# Shaping a minibinder against a hemerythrin domain protein

The target is a hemerythrin domain-containing protein from Actinomycetes, possibly one domain of a longer chain. Its site combines a largely nonpolar, alanine-rich helical surface with an adjoining loop.

Target sequence: MTGTMIQHDVVDLLIEQHAQIRDLFGAVEAATGDARRDAFRRLVTLLAVHETAEEQVVRPLTRLSVDGGNQIADDRLAEEHDAKQTLATLEEMGPDAPEFPRLLDQLRVDVLDHASKEEAYEFRYLRRNVPAVQLRALTAAVKAAEAIAPTHPHPGVESATANTLAGPALSLFDRIKDLARKAISDNS

The starting design is a 63-residue minibinder with three helices: QKLSEEEAAEEFEELVEAFLKAFKKFKEENPDSSYFFFYSGSGSLFIIIFQLMVMLFLKKLKR

Backbone model:
């Protein structure tokens, strides 16, 4: 740990991931054979977990804290849906297919444009409107969302389908609820 | 007040850590669960719980 990273918040994390995504696009383009396959797998994983975490944490924050936030969130979600379709096509085609470099570049342009819109029209306002201590805490939320996220694109599955609560899951829900009550009303 | 905000943020971070621990334990105890279990069964509950945790924290910011 260096003395230069004390105020890392959720916007910093997401921007760092945008840079990682940009680098992975370059790595896929530059590689061949097994190296390209490995780089592409890493790109797919990072895009899937990154976008899922944004959908679960960032978009709700934007709807609550930014003027016009519902439209901003809807636009970003539509772009993510379109990107998932392109990514699925690339996965089915495989990185050795003759058309892969061109479709990958199309995805790269779309994803980087999407990331630019997030930074310009969403993250900038989140940093202005949301207290720094809360943005720092949301770093943990995004990391958790990424840890539980799917690692492949699933077009048409943008949120969990409602399922009946199971007994073991209800027990976990009660434990989380108890922790939340303790955190709000009392210190232990 | 200002102290309440810092305390709420710290407690939220601890709750997130507890959530991840519970998720990890659940996966270890249910090794047959697949990626799709996450979206169609008890795994869907983890997503619902997580979203509730986040929304409760976010709504506390708007008070």
């Amino acid at each position: 740990m260096t003395g230069t990273m004390i105020q890392h918040d959720v916007v910093d994390l997401l921007i760092e991931q945008h840079a990682q995504i940009r680098d992975l696009f370059g790595a896929v383009e530059a590689a061949t054979g097994d190296a390209r396959r490995d780089a592409f797998r890493r790109l797919v994983t990072l895009l899937a977990v990154h976008e899922t975490a944004e959908e679960q944490v960032v978009r709700p924050l934007t709807r609550l804290s930014v003027d016009g936030g519902n439209q901003i969130a809807d636009d970003r979600l539509a772009e993510e849906h379109d990107a998932k379709q392109t990514l699925a096509t690339l996965e089915e085609m495989g990185p050795d297919a003759p058309e892969f470099p061109r479709l990958l570049d199309q995805l790269r342009v779309d994803v980087l444009d999407h990331a630019s819109k997030e930074e310009a029209y969403e993250f900038r306002y989140l940093r202005r409107n949301v207290p720094a201590v809360q943005l720092r805490a949301l770093t943990a939320a995004v990391k958790a969302a990424e840890a539980i996220a799917p690692t492949h694109p699933h077009p048409g599955v943008e949120s969990a389908t409602a399922n009946t609560l199971a007994g073991p899951a209800l027990s976990l829900f009660d434990r989380i609820k108890d922790l939340a009550r303790k955190a709000i009303s009392d210190n232990s | 007040q200002k102290l309440s905000e810092e305390e709420a943020a710290e407690e939220f971070e601890e709750l997130v850590e507890a959530f991840l621990k519970a998720f990890k334990k659940f996966k270890e105890e249910n090794p047959d669960s697949s990626y799709f279990f996450f979206y169609s069964g008890s795994g869907s509950l983890f997503i619902i719980i997580f979203q509730l945790m986040v929304m409760l924290f976010l709504k506390k910011l708007k008070r």

All structures and outcomes here are computed from models of the interface, not measured. Each variant is compared with the reference, meaning the best design so far, and its changes are kept only where stated. Target residues are labelled as such; all others are the binder's.

## Helix 1 and the helical face

The first variant combines F12→W and E13→L, where the original residues rest against target A141 and A137, respectively. It is predicted to bind far worse, and no reliable placement on the target emerges. The larger indole may not fit, or the glutamate's charge may be missed; the pair does not separate these explanations.

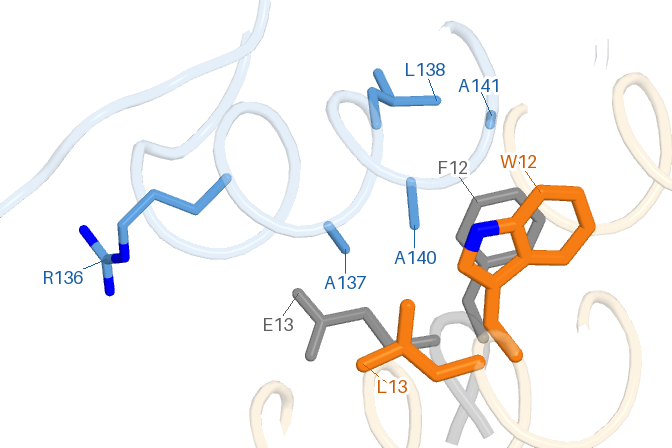
F12→W and E13→L near target R136, A137 and A141, with old side chains gray, new ones orange and target residues blue. Each close-up shows one of several predicted models, with close polar atoms joined by dashes; the discussion ignores those that don't recur across predictions.

V16→Y comes with Y39→Q. The valine sits against target A140, and the tyrosine, on helix 2, against target P150. The calculation strongly disfavors this pair and finds no convincing pose. Crowding at position 16 and loss of a ring against proline are both plausible causes.

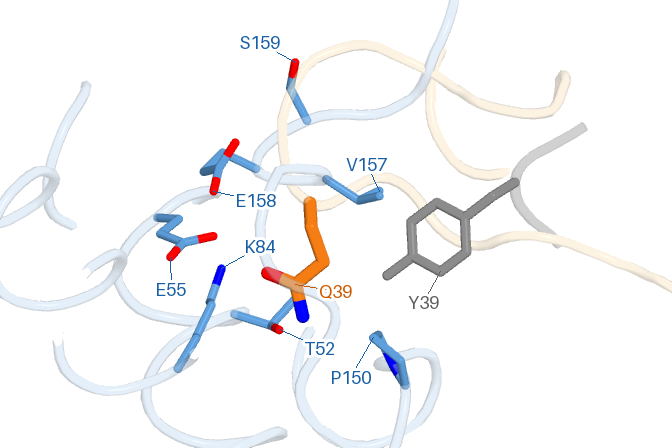
Y39→Q, with the variant laid onto the earlier design's pose, near target P150, V157 and E158.

A9→L and L15→E alter peripheral positions: A9 grazes target V133 and A137, while L15 brushes target I176, L179 and A180. The modelled interaction gets much weaker, with no dependable pose. Even a light contact may leave little room for extra bulk, or be too nonpolar for a carboxylate.

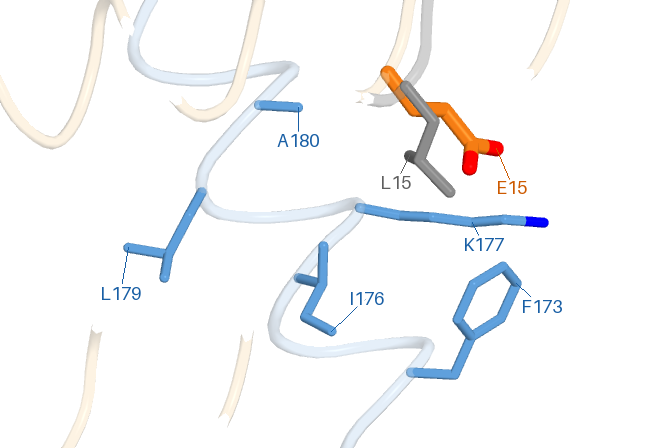
L15→E beside target I176, L179 and A180.

F38→L replaces a helix 2 ring that only skims target P150. Predicted binding is about the same. The pose shifts, the leucine lightly meets target V157, and I49 loses its packing against target F173. The phenylalanine apparently contributes little in this setting.

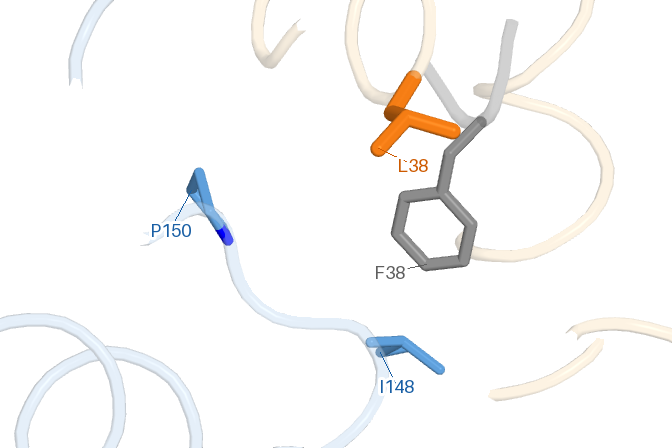
F38→L near target I148 and P150.

E13→Q swaps the glutamate lying against target A137 for its neutral amide counterpart. This is a poorer predicted binder. In a shifted pose, the glutamine only grazes target A137 and A140. Since the side chains are similar in size, charge is the likely difference, perhaps through attraction to nearby target R136.

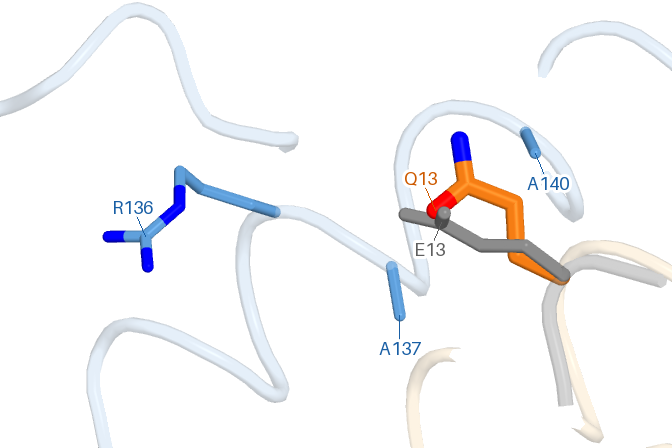
E13→Q beside target R136, A137 and A140.

## Helices 2 and 3 and the target loop

The next variant carries Y35→L, Y39→K, L45→M and F57→W. Y35 brushes target P150 and Y39 rests on it, L45 meets target L165, and F57 covers target Q134, A137 and L138. The combination underperforms in silico.

Neither L35 nor K39 holds a steady contact, M45 only skims target L172, and W57 keeps target Q134 and L138 but loses the alanine. M55 gains packing against target P60. Reduced coverage of the loop may matter, though no single change can be blamed.

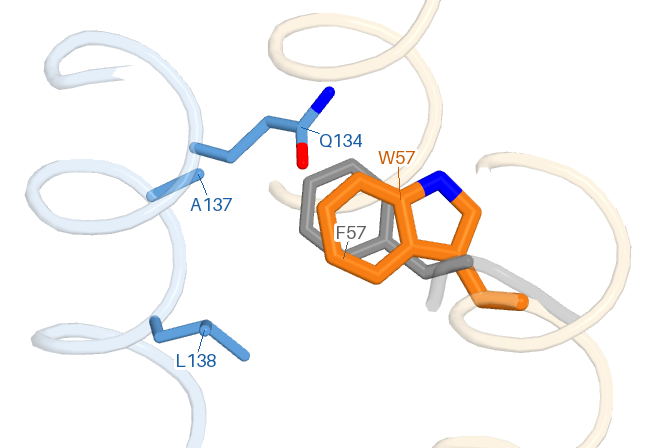
F57→W against target Q134, A137 and L138.

S42→N and L58→E both lie on helix 3. S42 has no lasting target contact, whereas L58 nestles among target P60, L61, L64 and L138. The variant is a far poorer predicted binder and cannot be placed with confidence. The likelier cause is the glutamate, because burying a charge among hydrocarbon side chains strips away its water without supplying a partner.

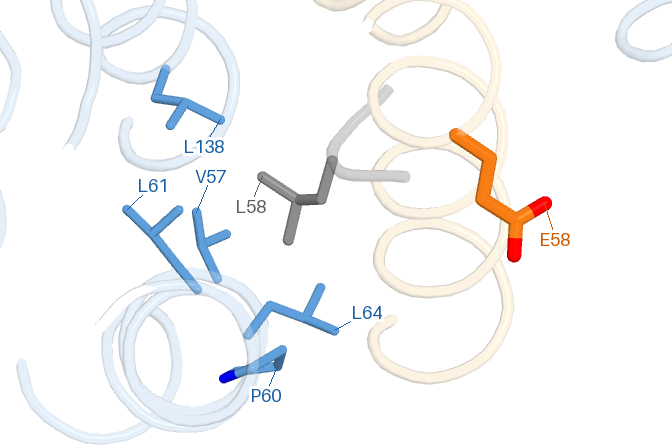
L58→E, with the variant laid onto the earlier design's pose, among target P60, L61, L64 and L138.

Y35→E, on its own, replaces the tyrosine that lightly touches target P150. The modelled interaction gets stronger, and this variant becomes the reference.

The glutamate lies against target P150 and H154, hydrogen bonding to the backbone of target T151 and H152 and to the side chains of target T151 and H154. Nearby, F36 gains contact with target V157, and Y39 bonds to the backbone of target I148 and A149. Loops often expose backbone groups that a helix would satisfy internally, which probably explains why a carboxylate suits this spot. The leucine tried here earlier has no side-chain groups for such bonds.

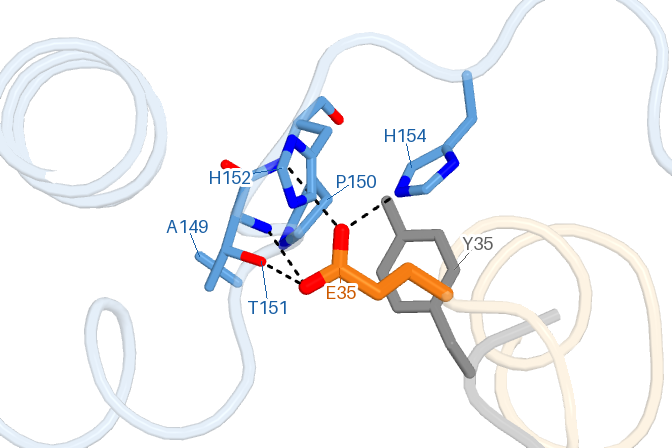
Y35→E beside target P150, T151, H152 and H154.

With E35 in place, F23→Y, F38→Y, S44→K and M55→L arrive together. F23 leans on target I148, F38 and S44 have no steady partners, and M55 grazes target P60 and L64. The set is favored by the calculation, and all four changes carry forward.

Y23 keeps target I148, and L55 only brushes target P60. Y38 now fits against target T52, A149 and P150 and hydrogen bonds to target Q56, while K44 reaches target A160 and bonds to the backbone of target E158. Y39 trades its backbone bonds for packing against target H154 and V157; V16 gains target A141, and L20 loses target A144. The new contacts at 38 and 44 are plausible contributors, but neither is tested alone.

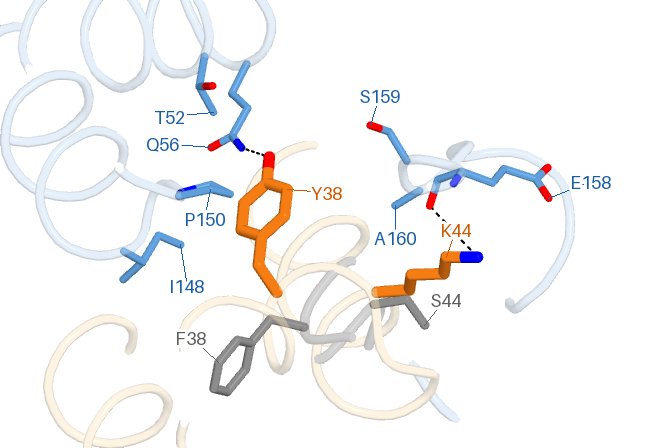
F38→Y and S44→K near target T52, Q56, P150, E158 and A160.

L58→I and K62→Q change the end of helix 3 and the tail beyond it. In this reference, L58 contacts target L61 and K62 has no regular partner. The variant is predicted to bind better and takes over as the reference.

I58 meets target L61 and L64, and Q62 hydrogen bonds to target S65. The backbones of F57 and I58 both bond to target Q134, while Y38 exchanges target T52 for target I148. Unlike the earlier glutamate, isoleucine keeps position 58 nonpolar, and the pair may seat the helix end more snugly.

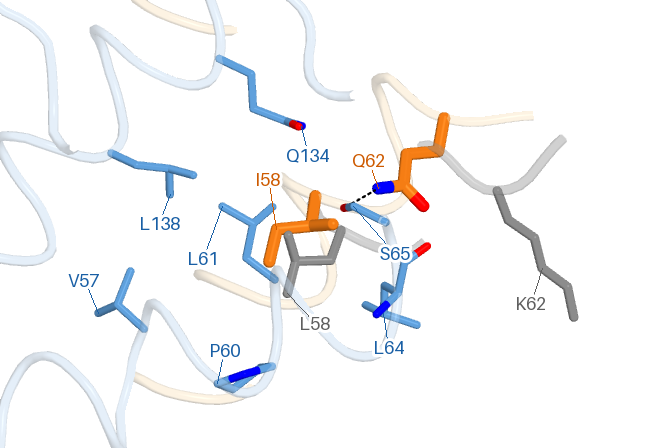
L58→I and K62→Q near target L61, L64, S65 and Q134.

Y23→R, Y38→T, L55→F and Q62→A revisit recently changed positions. Y23 touches target I148, and Y38 spans target I148 to P150 while bonding to target Q56. L55 skims target P60 and L64, and Q62 bonds to target S65. This variant underperforms by a wide margin in silico.

The pose shifts. R23 still meets target I148 and F55 rests on target L64, but A62 has no steady contact. T38 keeps target P150 and bonds to the backbone of target I148, giving up target Q56. E35 also loses target P150 and its bond to the backbone of target T151. Together, these losses probably outweigh the added packing, including that of L20 and F50 against target A144.

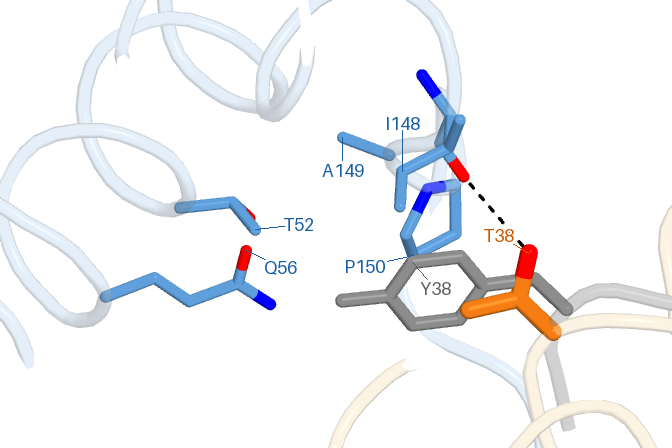
Y38→T beside target Q56, I148, A149 and P150.

## Helix 1 and the interface margins

E13→V puts a small, branched hydrocarbon where glutamate meets target A137. The calculation disfavors it. Valine contacts both target A137 and A140, and L52 gains target A169, but I49 loses that alanine. Hydrogen bonds from Q51 to target Q56 and from I58 to target Q134 also disappear. As with glutamine, removing the charge may cost more than local packing can repay.

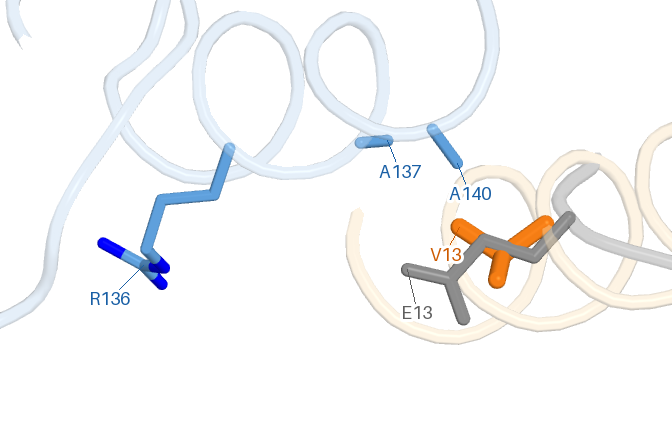
E13→V near target R136, A137 and A140.

L15→A trims a leucine that now lies against target I176. The modelled interaction is essentially unchanged. Alanine makes no steady contact, while L20 picks up target A147 and Y39 bonds to target E158. The leucine's contact seems dispensable, suggesting that the earlier A9→L and L15→E result reflects added bulk or charge.

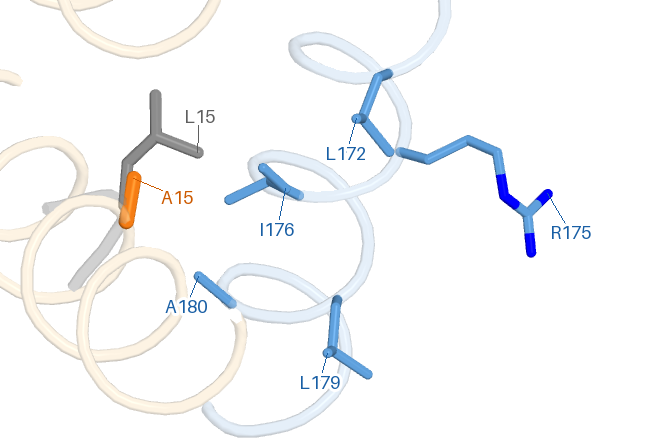
L15→A near target I176, L179 and A180.

E28→A, on helix 1, and S34→Q, in the following loop, change residues with no persistent target contact. The pair is predicted to bind worse. Neither replacement engages the target, yet L15, V16 and F36 lose their contacts with target I176, A141 and H154, respectively. F50 and Q51 gain target A144 and A160. The effect appears indirect, and the contacts do not reveal its origin.

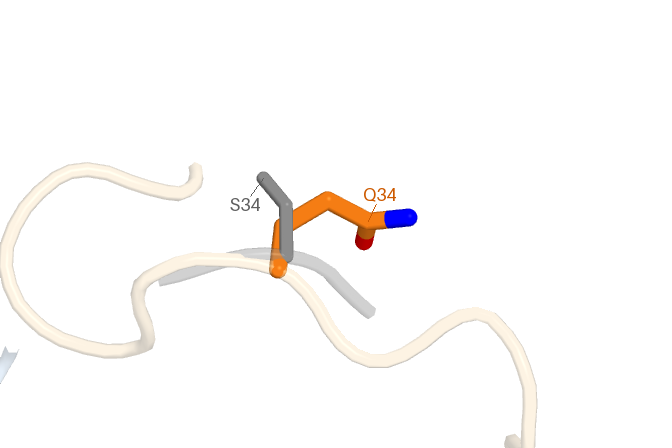
S34→Q, with no target residue close enough to be drawn.

A18→F, F19→W, F26→L and Y39→Q form the next variant. A18 and F26 lack steady partners, F19 touches target I148, and Y39 lies across target P150, H154 and V157. The modelled interaction gets weaker.

In a shifted pose, F18 reaches target R175, W19 spreads over target A144, I148 and L172, and E13 forms a salt bridge with target R136. Q39 keeps only target H154, now with a hydrogen bond. On helix 3, I49, Q51 and L52 lose their links to target A169, Q56 and F173, respectively. The larger rings may displace that helix, and glutamine covers less of the loop than tyrosine.

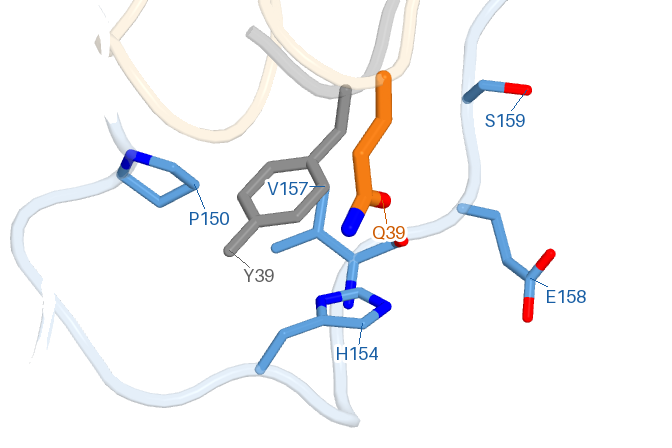
Y39→Q beside target P150, H154 and V157.

E5→K reverses the charge of a residue that just reaches target V133. It performs about as well as the reference in silico. The lysine settles against target V133 and L15 gains target A180, but these marginal contacts are probably too exposed to add much.

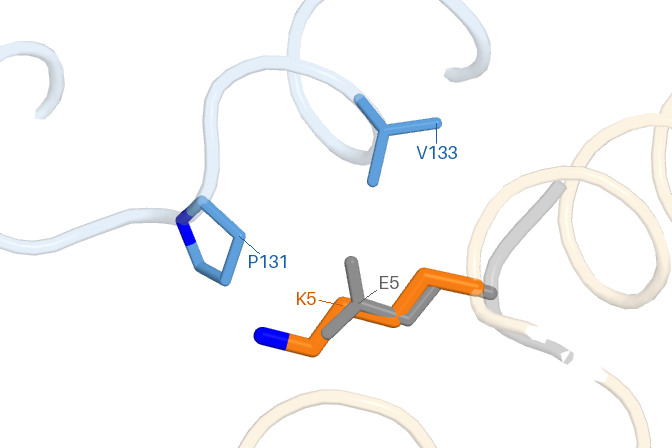
E5→K near target P131 and V133.

## The flanks of helix 3

I47→V shortens a side chain resting against target I148. The calculation shows no clear preference. Valine only grazes target Q56 and I148, while F50 gains target A144 and V16 loses target A141. The interface seems able to absorb this small loss of bulk.

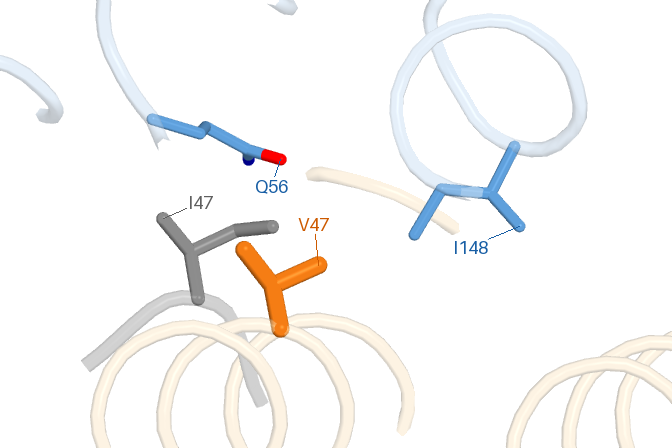
I47→V beside target Q56 and I148.

E5→K returns alongside I48→L. E5 lightly touches target V133, and I48 has no stable contact. Predicted binding again stays level. K5 skims target P131 and V133, L48 meets target L165 and A169, and E11 reaches target I184, but Q51 loses its bond to target Q56. The gains and the loss may simply cancel.

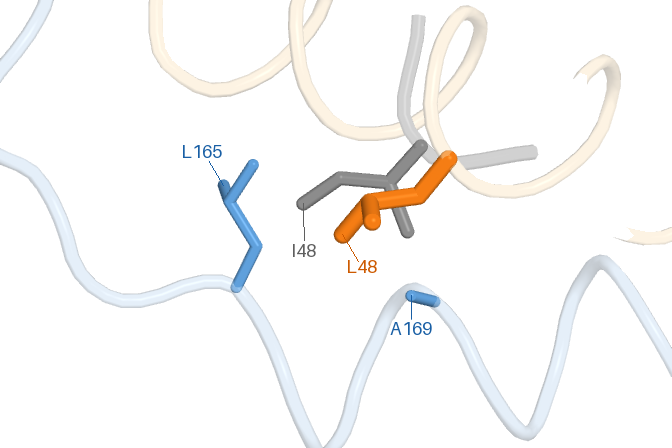
I48→L near target L165 and A169.

## The whole interface

The best design is the reference established by L58→I and K62→Q, which also carries Y35→E, F23→Y, F38→Y, S44→K and M55→L. It is predicted to bind far better than the start, with a confidently modelled interface.

Final sequence: QKLSEEEAAEEFEELVEAFLKAYKKFKEENPDSSEFFYYSGSGKLFIIIFQLMVLLFIKKLQR

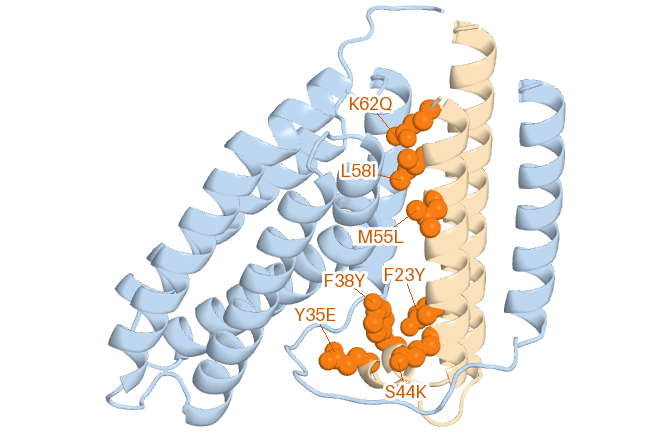
The final complex, with the target pale blue, the binder pale orange and side chains that differ from the start as orange spheres.

On the target's helices, the predictions favor broad nonpolar coverage. F12, V16, F50 and F57 cover the alanine-rich stretch from target A137 to A145, while F19 and Y23 meet target I148. I49 and L52 lie against target F173, and I58 against target L61 and L64. These roles rest mainly on modelled contacts, since none of these positions is changed alone.

Around that core, the predictions favor well-placed polar groups. The clearest cases are glutamate at 35, bonding to the loop at target T151 and H154, and glutamate at 13, near target R136. Combined changes also support tyrosines at 38 and 39 against the loop, with Y38 bonding to target Q56, and glutamine at 62 for target S65.

The calculations argue against neutralizing position 13 and, less directly, against charge at 15 or 58, smaller residues at 38 or 39, and extra bulk on the contact face of helix 1. The changes tried at 5, 47 and 48, and alanine at 15, are tolerated without predicted benefit. Extra packing at the margins is not expected to help when it costs existing hydrogen bonds.